# Tuning a nanobody against Bacillus subtilis CapC

The most distinctive residue of this site is a phenylalanine near the target's N terminus, which the starting nanobody surrounds with side chains from its framework, CDR2 and CDR3. The target is the PGA biosynthesis protein CapC from Bacillus subtilis. All structures and binding effects described here are computed, so however plausible they look, they remain unmeasured predictions.

Target sequence: MFGSDLYIALILGVLLSLIFAEKTGIVPAGLVVPGYLGLVFNQPVFILLVLLVSLLTYVIVKYGLSKFMILYGRRKFAAMLITGIVLKIAFDFLYPIVPFEIAEFRGIGIIVPGLIANTIQKQGLTITFGSTLLLSGATFAIMFVYYLI

Starting nanobody: QVQLVESGGGLVQPGGSLRLSCAASGFTFESPYPLAMGWFRQAPGQGLEAVAAIYIKHGITYYADSVKGRFTISRDNSKNTLYLQMNSLRAEDTAVYYCAATNNLVLSSPHLYDYWGQGTLVTVSS

Predicted starting complex, target first:
Amino acid sequence: MFGSDLYIALILGVLLSLIFAEKTGIVPAGLVVPGYLGLVFNQPVFILLVLLVSLLTYVIVKYGLSKFMILYGRRKFAAMLITGIVLKIAFDFLYPIVPFEIAEFRGIGIIVPGLIANTIQKQGLTITFGSTLLLSGATFAIMFVYYLI
Amino acid sequence: QVQLVESGGGLVQPGGSLRLSCAASGFTFESPYPLAMGWFRQAPGQGLEAVAAIYIKHGITYYADSVKGRFTISRDNSKNTLYLQMNSLRAEDTAVYYCAATNNLVLSSPHLYDYWGQGTLVTVSS
């Protein structure tokens, strides 16, 4: 059944994220993010574009929307998520340049930048990008090696 | 460099069988890559559709729901050849069939396959 690799990657990414959080206290961007990005970790342009859209989402909310409204808690999460979705849709007009979406995972892909941006707000840019890349890379490496054996 | 060459396409009557072959060169199925290979098809006026895929080393196979039970993907490591056995063919199976190879873990997405064959036409009609 096509798509079963997504479930495996999500479960593995969640497990690695929880172990990482237990050991370090650092919660990676959304529990689904390491699994999703792990599936495409050997596509570096894909990863860079996701991180770029995440950074733009964070900047827009922090320096744009927060000037006009008080954002905290659920409101800040919603602002990050909605802004990320809008930016992802806007960047879809760049299709001939670089594809950075997995078609059958579009529902997950559209929310990933907002999830990362929200975590940047909580834990800072360096920790978020570092832990996200580490866990996504670990998820990819484990699955890749498994299918080589 | 990696090259994929399909063969075995043609005209067949509904209910018939056909076996597609994809000869691979530039790598062996014993090497660490490509990780997986698959078959895609494109009917006239339609986009590419994933038909079947296989992890070359591990041997795990995947099938589209429309072909499950009728098509069988396999490989022969000694010949570096990927096969698609197509049984109980229907008119809606008429398409150009492509062999492709990837190092990615998403086997149903054609844009994530790095190496492509030229395609072979399969026509199912009376």

Numbering runs sequentially along each chain, with no antibody scheme applied. Every mutation is made in the nanobody and judged against the current lead, meaning the best design so far.

## Round 1: H to M at position 58

H58 in CDR2 rests against target Y146 and Y147. Methionine is predicted to be tolerated, with no real gain, so the current lead stays. It touches the same tyrosines, suggesting that either side chain can supply this packing.

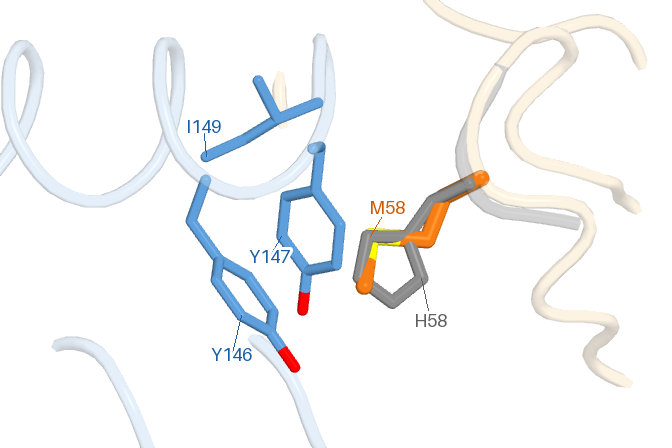
H to M at position 58, with the old side chain in gray, the new one in orange, and target Y146, Y147 and I149 in blue. Throughout, dashed lines are the polar contacts of just the one model drawn; only those that persist from model to model count as bonds in the text.

## Round 2: K to L at position 57

K57, also in CDR2, leans on target L148. The leucine version is predicted to bind worse and is dropped. Leucine still reaches L148, but binder L35 loses its contact there and binder H58 rearranges. A branched side chain may disturb its neighbors more than flexible lysine does.

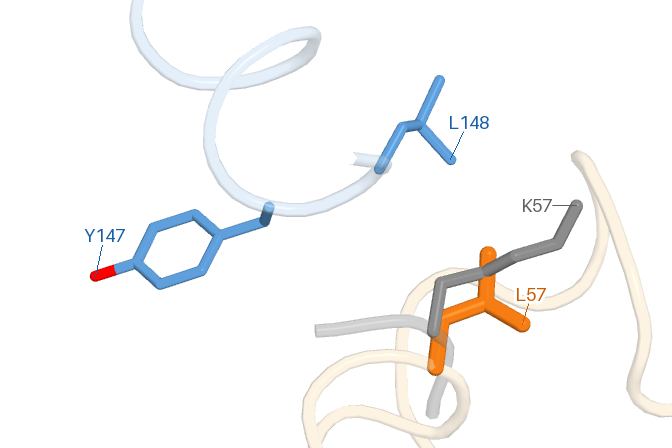
K to L at position 57, beside target Y147 and L148.

## Round 3: L to V at position 105

L105 in CDR3 sits among target L39, F140, M143 and Y147. Valine is predicted to be severely damaging, and leucine stays. The mutant cannot be placed reliably on the target. Valine is shorter and branches closer to the backbone, so it probably fails to fill this hydrophobic pocket.

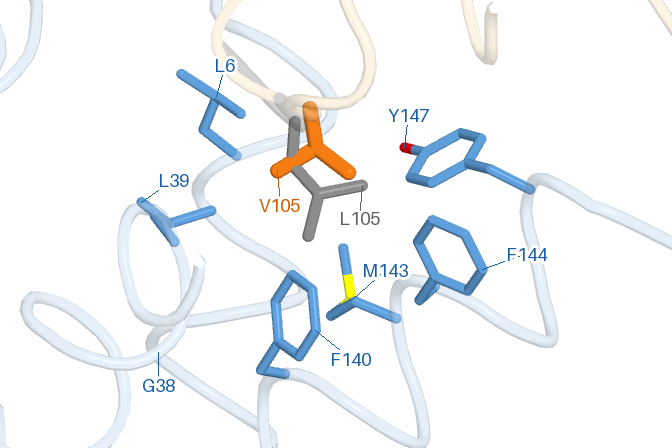
L to V at position 105, with target residues including L39, F140, M143 and Y147.

## Round 4: S to H at position 108

S108 in CDR3 touches target F2 and hydrogen bonds to target E104. Histidine ranks about the same and is not adopted. It preserves both interactions and adds packing against E104. Elsewhere, binder Y62 loses its hydrogen bond to target D5, so gains and losses may cancel.

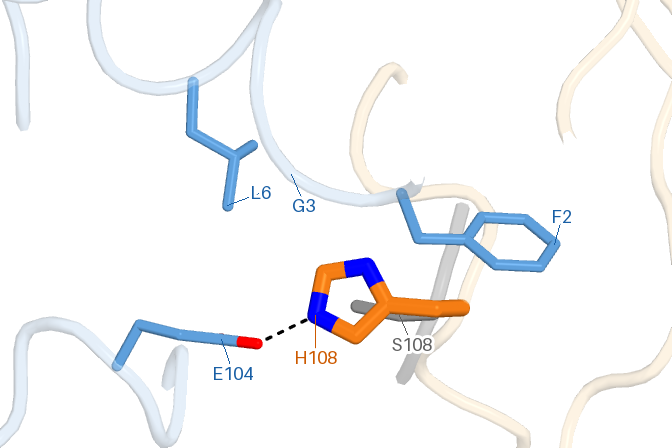
S to H at position 108, near target F2, G3, L6 and E104.

## Round 5: L to R at position 107

L107 in CDR3 lies against target F2. Arginine is predicted to diminish binding sharply and is discarded. No trustworthy bound arrangement emerges, but a long, charged side chain is plausibly a poor substitute for compact hydrocarbon beside a phenyl ring.

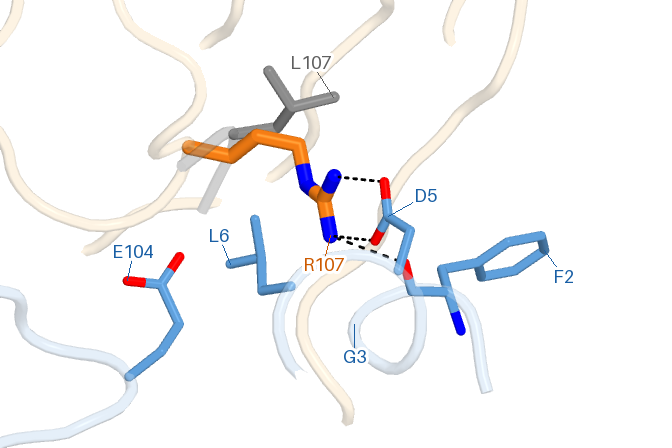
L to R at position 107, with target F2, G3, D5, L6 and E104.

## Round 6: Y to W at position 62

Y62 in CDR2 contacts target M1, F2 and D5, and hydrogen bonds to that aspartate. Tryptophan ranks far worse, so tyrosine remains. The mutant's placement is too uncertain for reading contacts. Tryptophan lacks the hydroxyl, and its larger ring system may not fit against the target's N terminus.

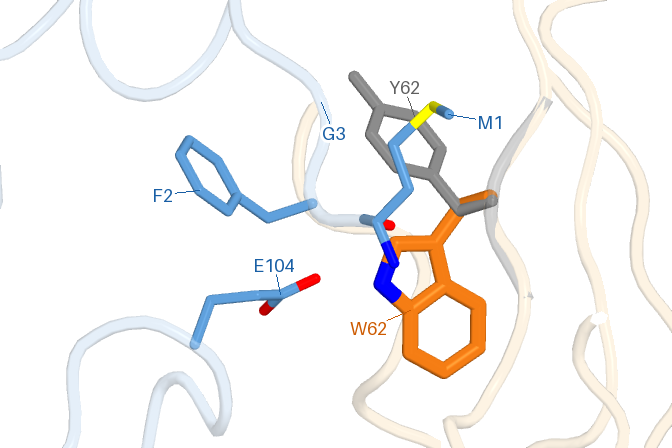
Y to W at position 62, with the old binder laid onto the new pose near target M1, F2, G3 and E104.

## Round 7: S to Y at position 108

The current lead still has S108, touching target F2 and bonding to target E104. Tyrosine is predicted to be slightly advantageous, and this design becomes the current lead.

The ring packs against target F2, G3 and I102, while the E104 bond disappears and binder V106 lets go of I102. Broader packing seems to narrowly outweigh those losses.

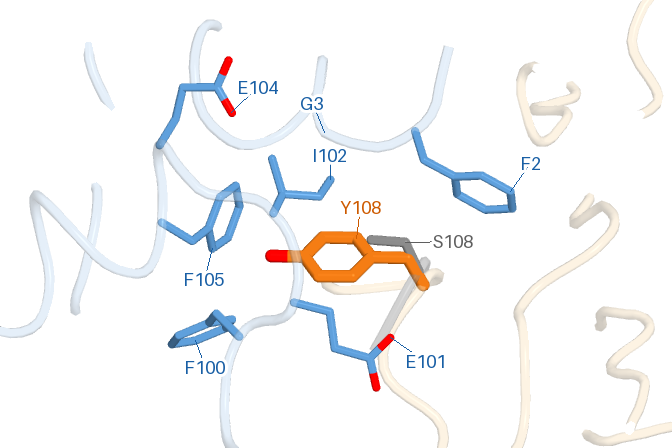
S to Y at position 108, with target residues including F2, G3, I102 and E104.

## Round 8: Y to R at position 55

In the current lead, Y55 of CDR2 touches target D5 and Y147 and hydrogen bonds to D5. Arginine is predicted to boost binding and is carried forward with Y108.

R55 forms a salt bridge with D5 while still lying against Y147. Nearby, binder H58 trades its earlier contacts with target Y146 for a hydrogen bond to that residue's backbone. The likely advantage is that arginine complements the acid's charge and is long enough to preserve the packing.

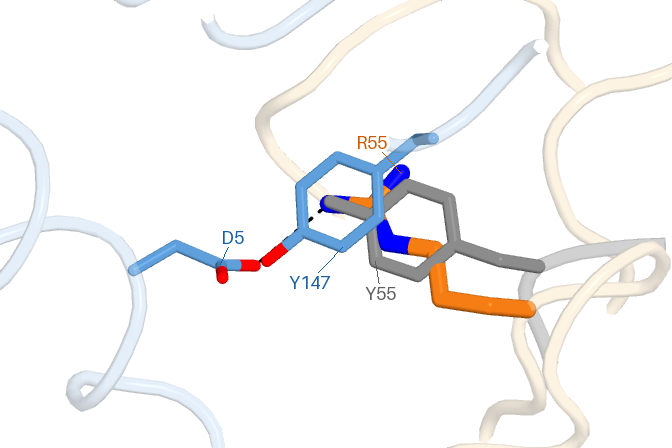
Y to R at position 55, beside target D5 and Y147.

## Round 9: E to D at position 30

E30 in CDR1 makes no lasting contact with the target. Aspartate is predicted to be harmless but no improvement, so glutamate stays. The new residue also stays clear of the target, and despite a few added contacts elsewhere, shortening an acid outside the interface appears to matter little.

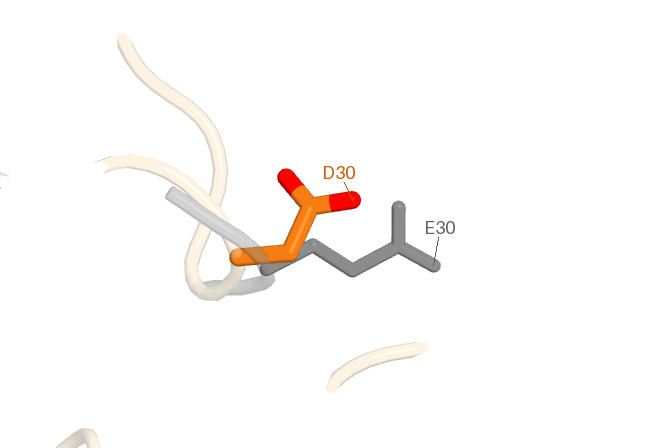
E to D at position 30, with no target residue close enough to draw.

## Round 10: N to L at position 104

N104 in CDR3 hydrogen bonds to target N42 and Q43. The leucine mutant is predicted to bind far worse and is set aside. It yields no dependable model of the complex. Leucine is similar in size, but its side chain cannot hydrogen bond, which points to the amide as the feature this polar spot needs.

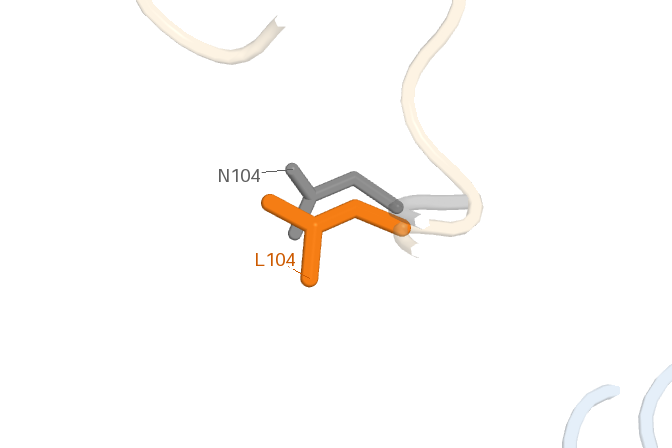
N to L at position 104, with the old binder laid onto the new pose and no target residue close enough to draw.

## Round 11: R to L at position 55

R55 pairs with target D5 and lies along target Y147. Leucine is predicted to be highly damaging, so arginine is retained. The Y147 contact survives, but the salt bridge goes, and binder L107 slips off target F2. Taken together, the variants suggest that engaging D5 matters: a charge pair does best, tyrosine's hydrogen bond comes next, and packing on Y147 alone trails.

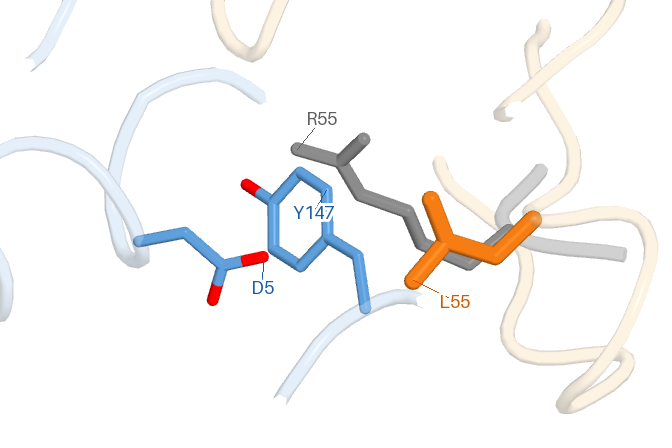
R to L at position 55, beside target D5 and Y147.

## Round 12: P to I at position 32

P32 in CDR1 touches target L148. Isoleucine is predicted to be tolerated, leaving the ranking about level and the current lead unchanged. It meets the same leucine, so this contact probably does not depend on proline's rigid ring.

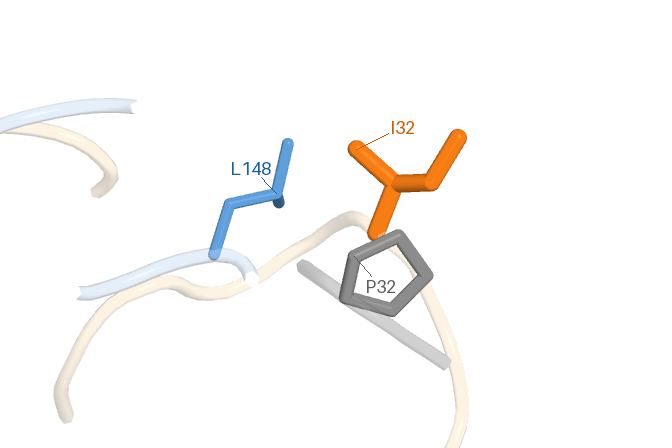
P to I at position 32, next to target L148.

## Round 13: S to Y at position 109

S109 in CDR3 only grazes target P99 and E101. With tyrosine the design ranks worse, and serine is kept.

Yet Y109 packs along the target loop from V98 to E101 and hydrogen bonds to the backbone of V98, F100 and E101. Binder L35 does lose target Y147, but the contacts do not clearly explain the result. A richer set of contacts need not mean better predicted binding.

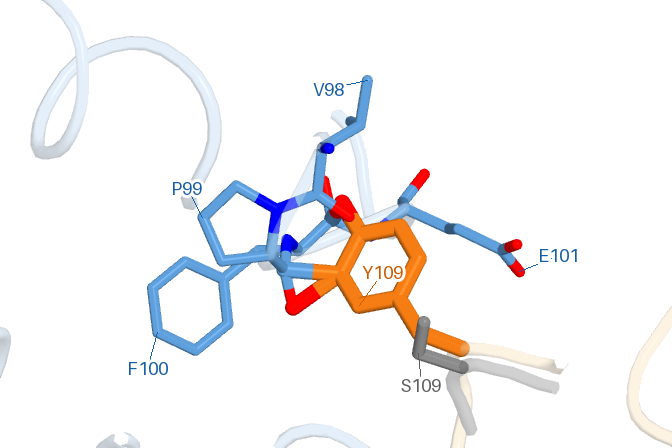
S to Y at position 109, along target V98, P99, F100 and E101.

## Round 14: L to F at position 107

L107 still packs against target F2. Phenylalanine is predicted to diminish binding greatly and is not kept. The new ring finds no stable partner on the target, and binder A53 loses F2 as well. Since arginine also fares badly, this position seems to need leucine's size and shape, beyond hydrophobicity alone.

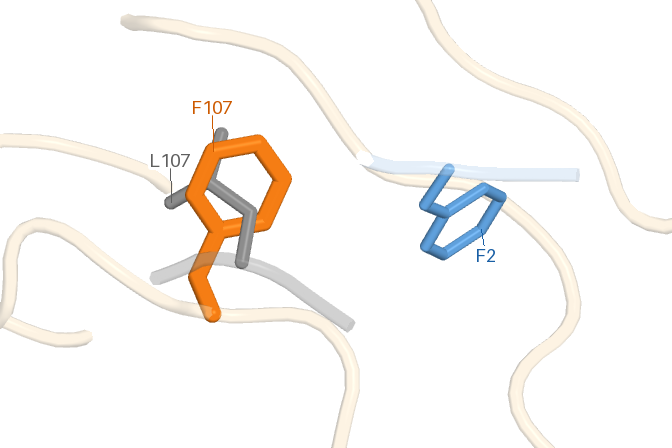
L to F at position 107, with target F2.

## Round 15: H to M at position 58

This mutation returns in a design where H58 hydrogen bonds to the backbone of target Y146. Here methionine is predicted to bind worse, and histidine stays. M58 touches Y146 but cannot donate that bond. The starting design lacks the bond, which may be why the same swap is neutral in round 1.

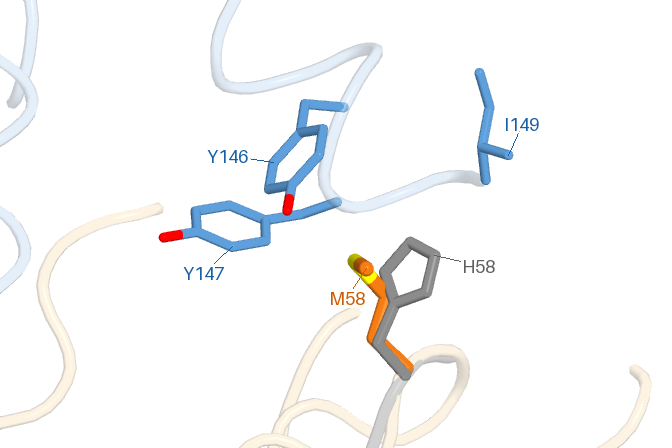
H to M at position 58, near target Y146, Y147 and I149.

## Round 16: S to G at position 31

S31 in CDR1 has no persistent target contact. Glycine is predicted to be slightly helpful and joins R55 and Y108 in the current lead.

G31 makes no steady contact either. Elsewhere, binder H58 gains packing on target Y146 and binder Y108 on target E101, while binder K57 loses target I149. Any benefit is presumably indirect, perhaps through extra backbone freedom in CDR1.

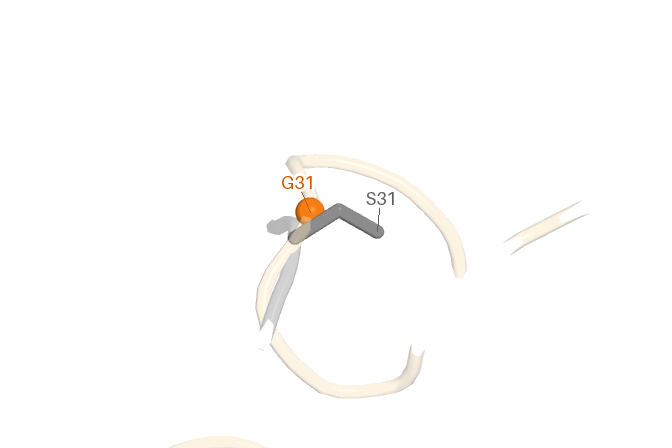
S to G at position 31, with no target residue near enough to show.

## Round 17: Y to D at position 108

Y108 now nestles against target F2, F100, E101 and I102. Aspartate is predicted to be strongly damaging and is rejected. Of that packing, only F2 remains. D108 hydrogen bonds to the backbone of target E104, but also sits near its negative charge. Lost packing and repulsion probably both contribute.

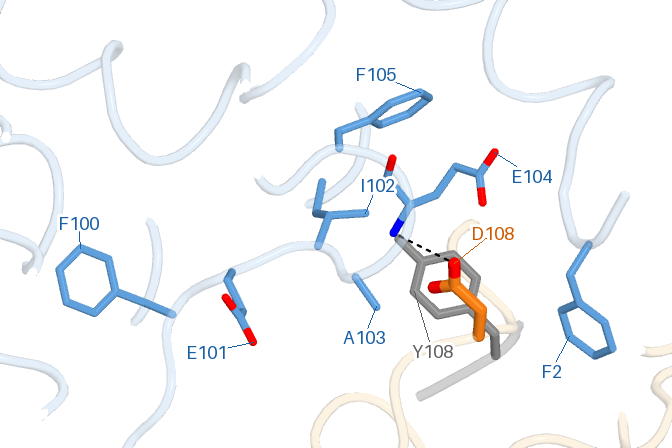
Y to D at position 108, with target F2 and the stretch from F100 to F105.

## Round 18: Y to S at position 108

This mutation restores the starting residue where Y108 spans target F2 and F100 through I102. The reversion ranks far worse, so tyrosine stays.

Serine keeps F2 and recovers the hydrogen bond to target E104, but gives up the loop, while binder L35 loses target Y147 and L148. The penalty is much larger than the slight gain in round 7, possibly because the ring has since acquired contacts with F100 and E101.

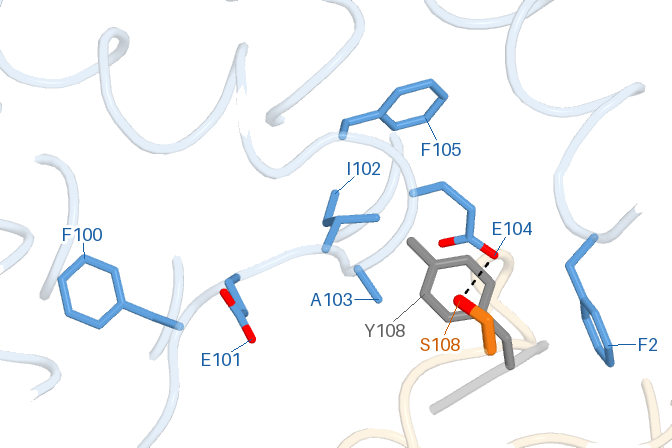
Y to S at position 108, with target residues including F2, F100, E101, I102 and E104.

## The final design and what CapC wants

The best design is the one from round 16, which combines S to Y at position 108, Y to R at position 55 and S to G at position 31. It ranks far better than the start, and its interface is predicted with confidence.

Final nanobody: QVQLVESGGGLVQPGGSLRLSCAASGFTFEGPYPLAMGWFRQAPGQGLEAVAAIRIKHGITYYADSVKGRFTISRDNSKNTLYLQMNSLRAEDTAVYYCAATNNLVLYSPHLYDYWGQGTLVTVSS

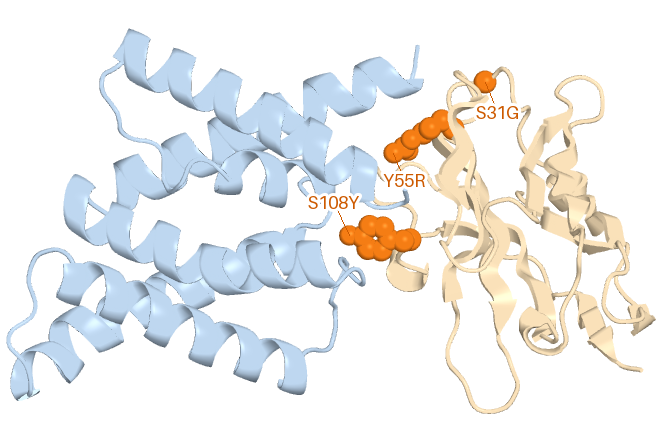
The whole final complex, with the target in pale blue, the binder in pale orange and the side chains that differ from the start as orange spheres.

The predictions favor a closely fitted hydrophobic surround for target F2, built from binder A50, A53, Y62, L107 and Y108. Of the residues tried at 108, tyrosine does best, apparently by linking F2 to the target loop at F100 through I102. On the other hydrophobic patch, they favor leucine at binder position 105 against target L39, F140, M143 and Y147. Binder L35 covers target F144, Y147 and L148, though like the alanines it is untested.

The polar spots favor matched partners: binder R55 and Y62 for target D5, the amide of binder N104 for target N42 and Q43, and binder H58 for the backbone of target Y146. The CDR1 positions tried are more forgiving, with a slight preference for glycine at 31.

The predictions argue against shortening binder L105, enlarging Y62, L107 or S109, or replacing Y108 with serine or aspartate. They also disfavor purely hydrophobic replacements at binder positions 55, 57 and 104, and at 58 once its backbone bond is present, even on a target as greasy as this one.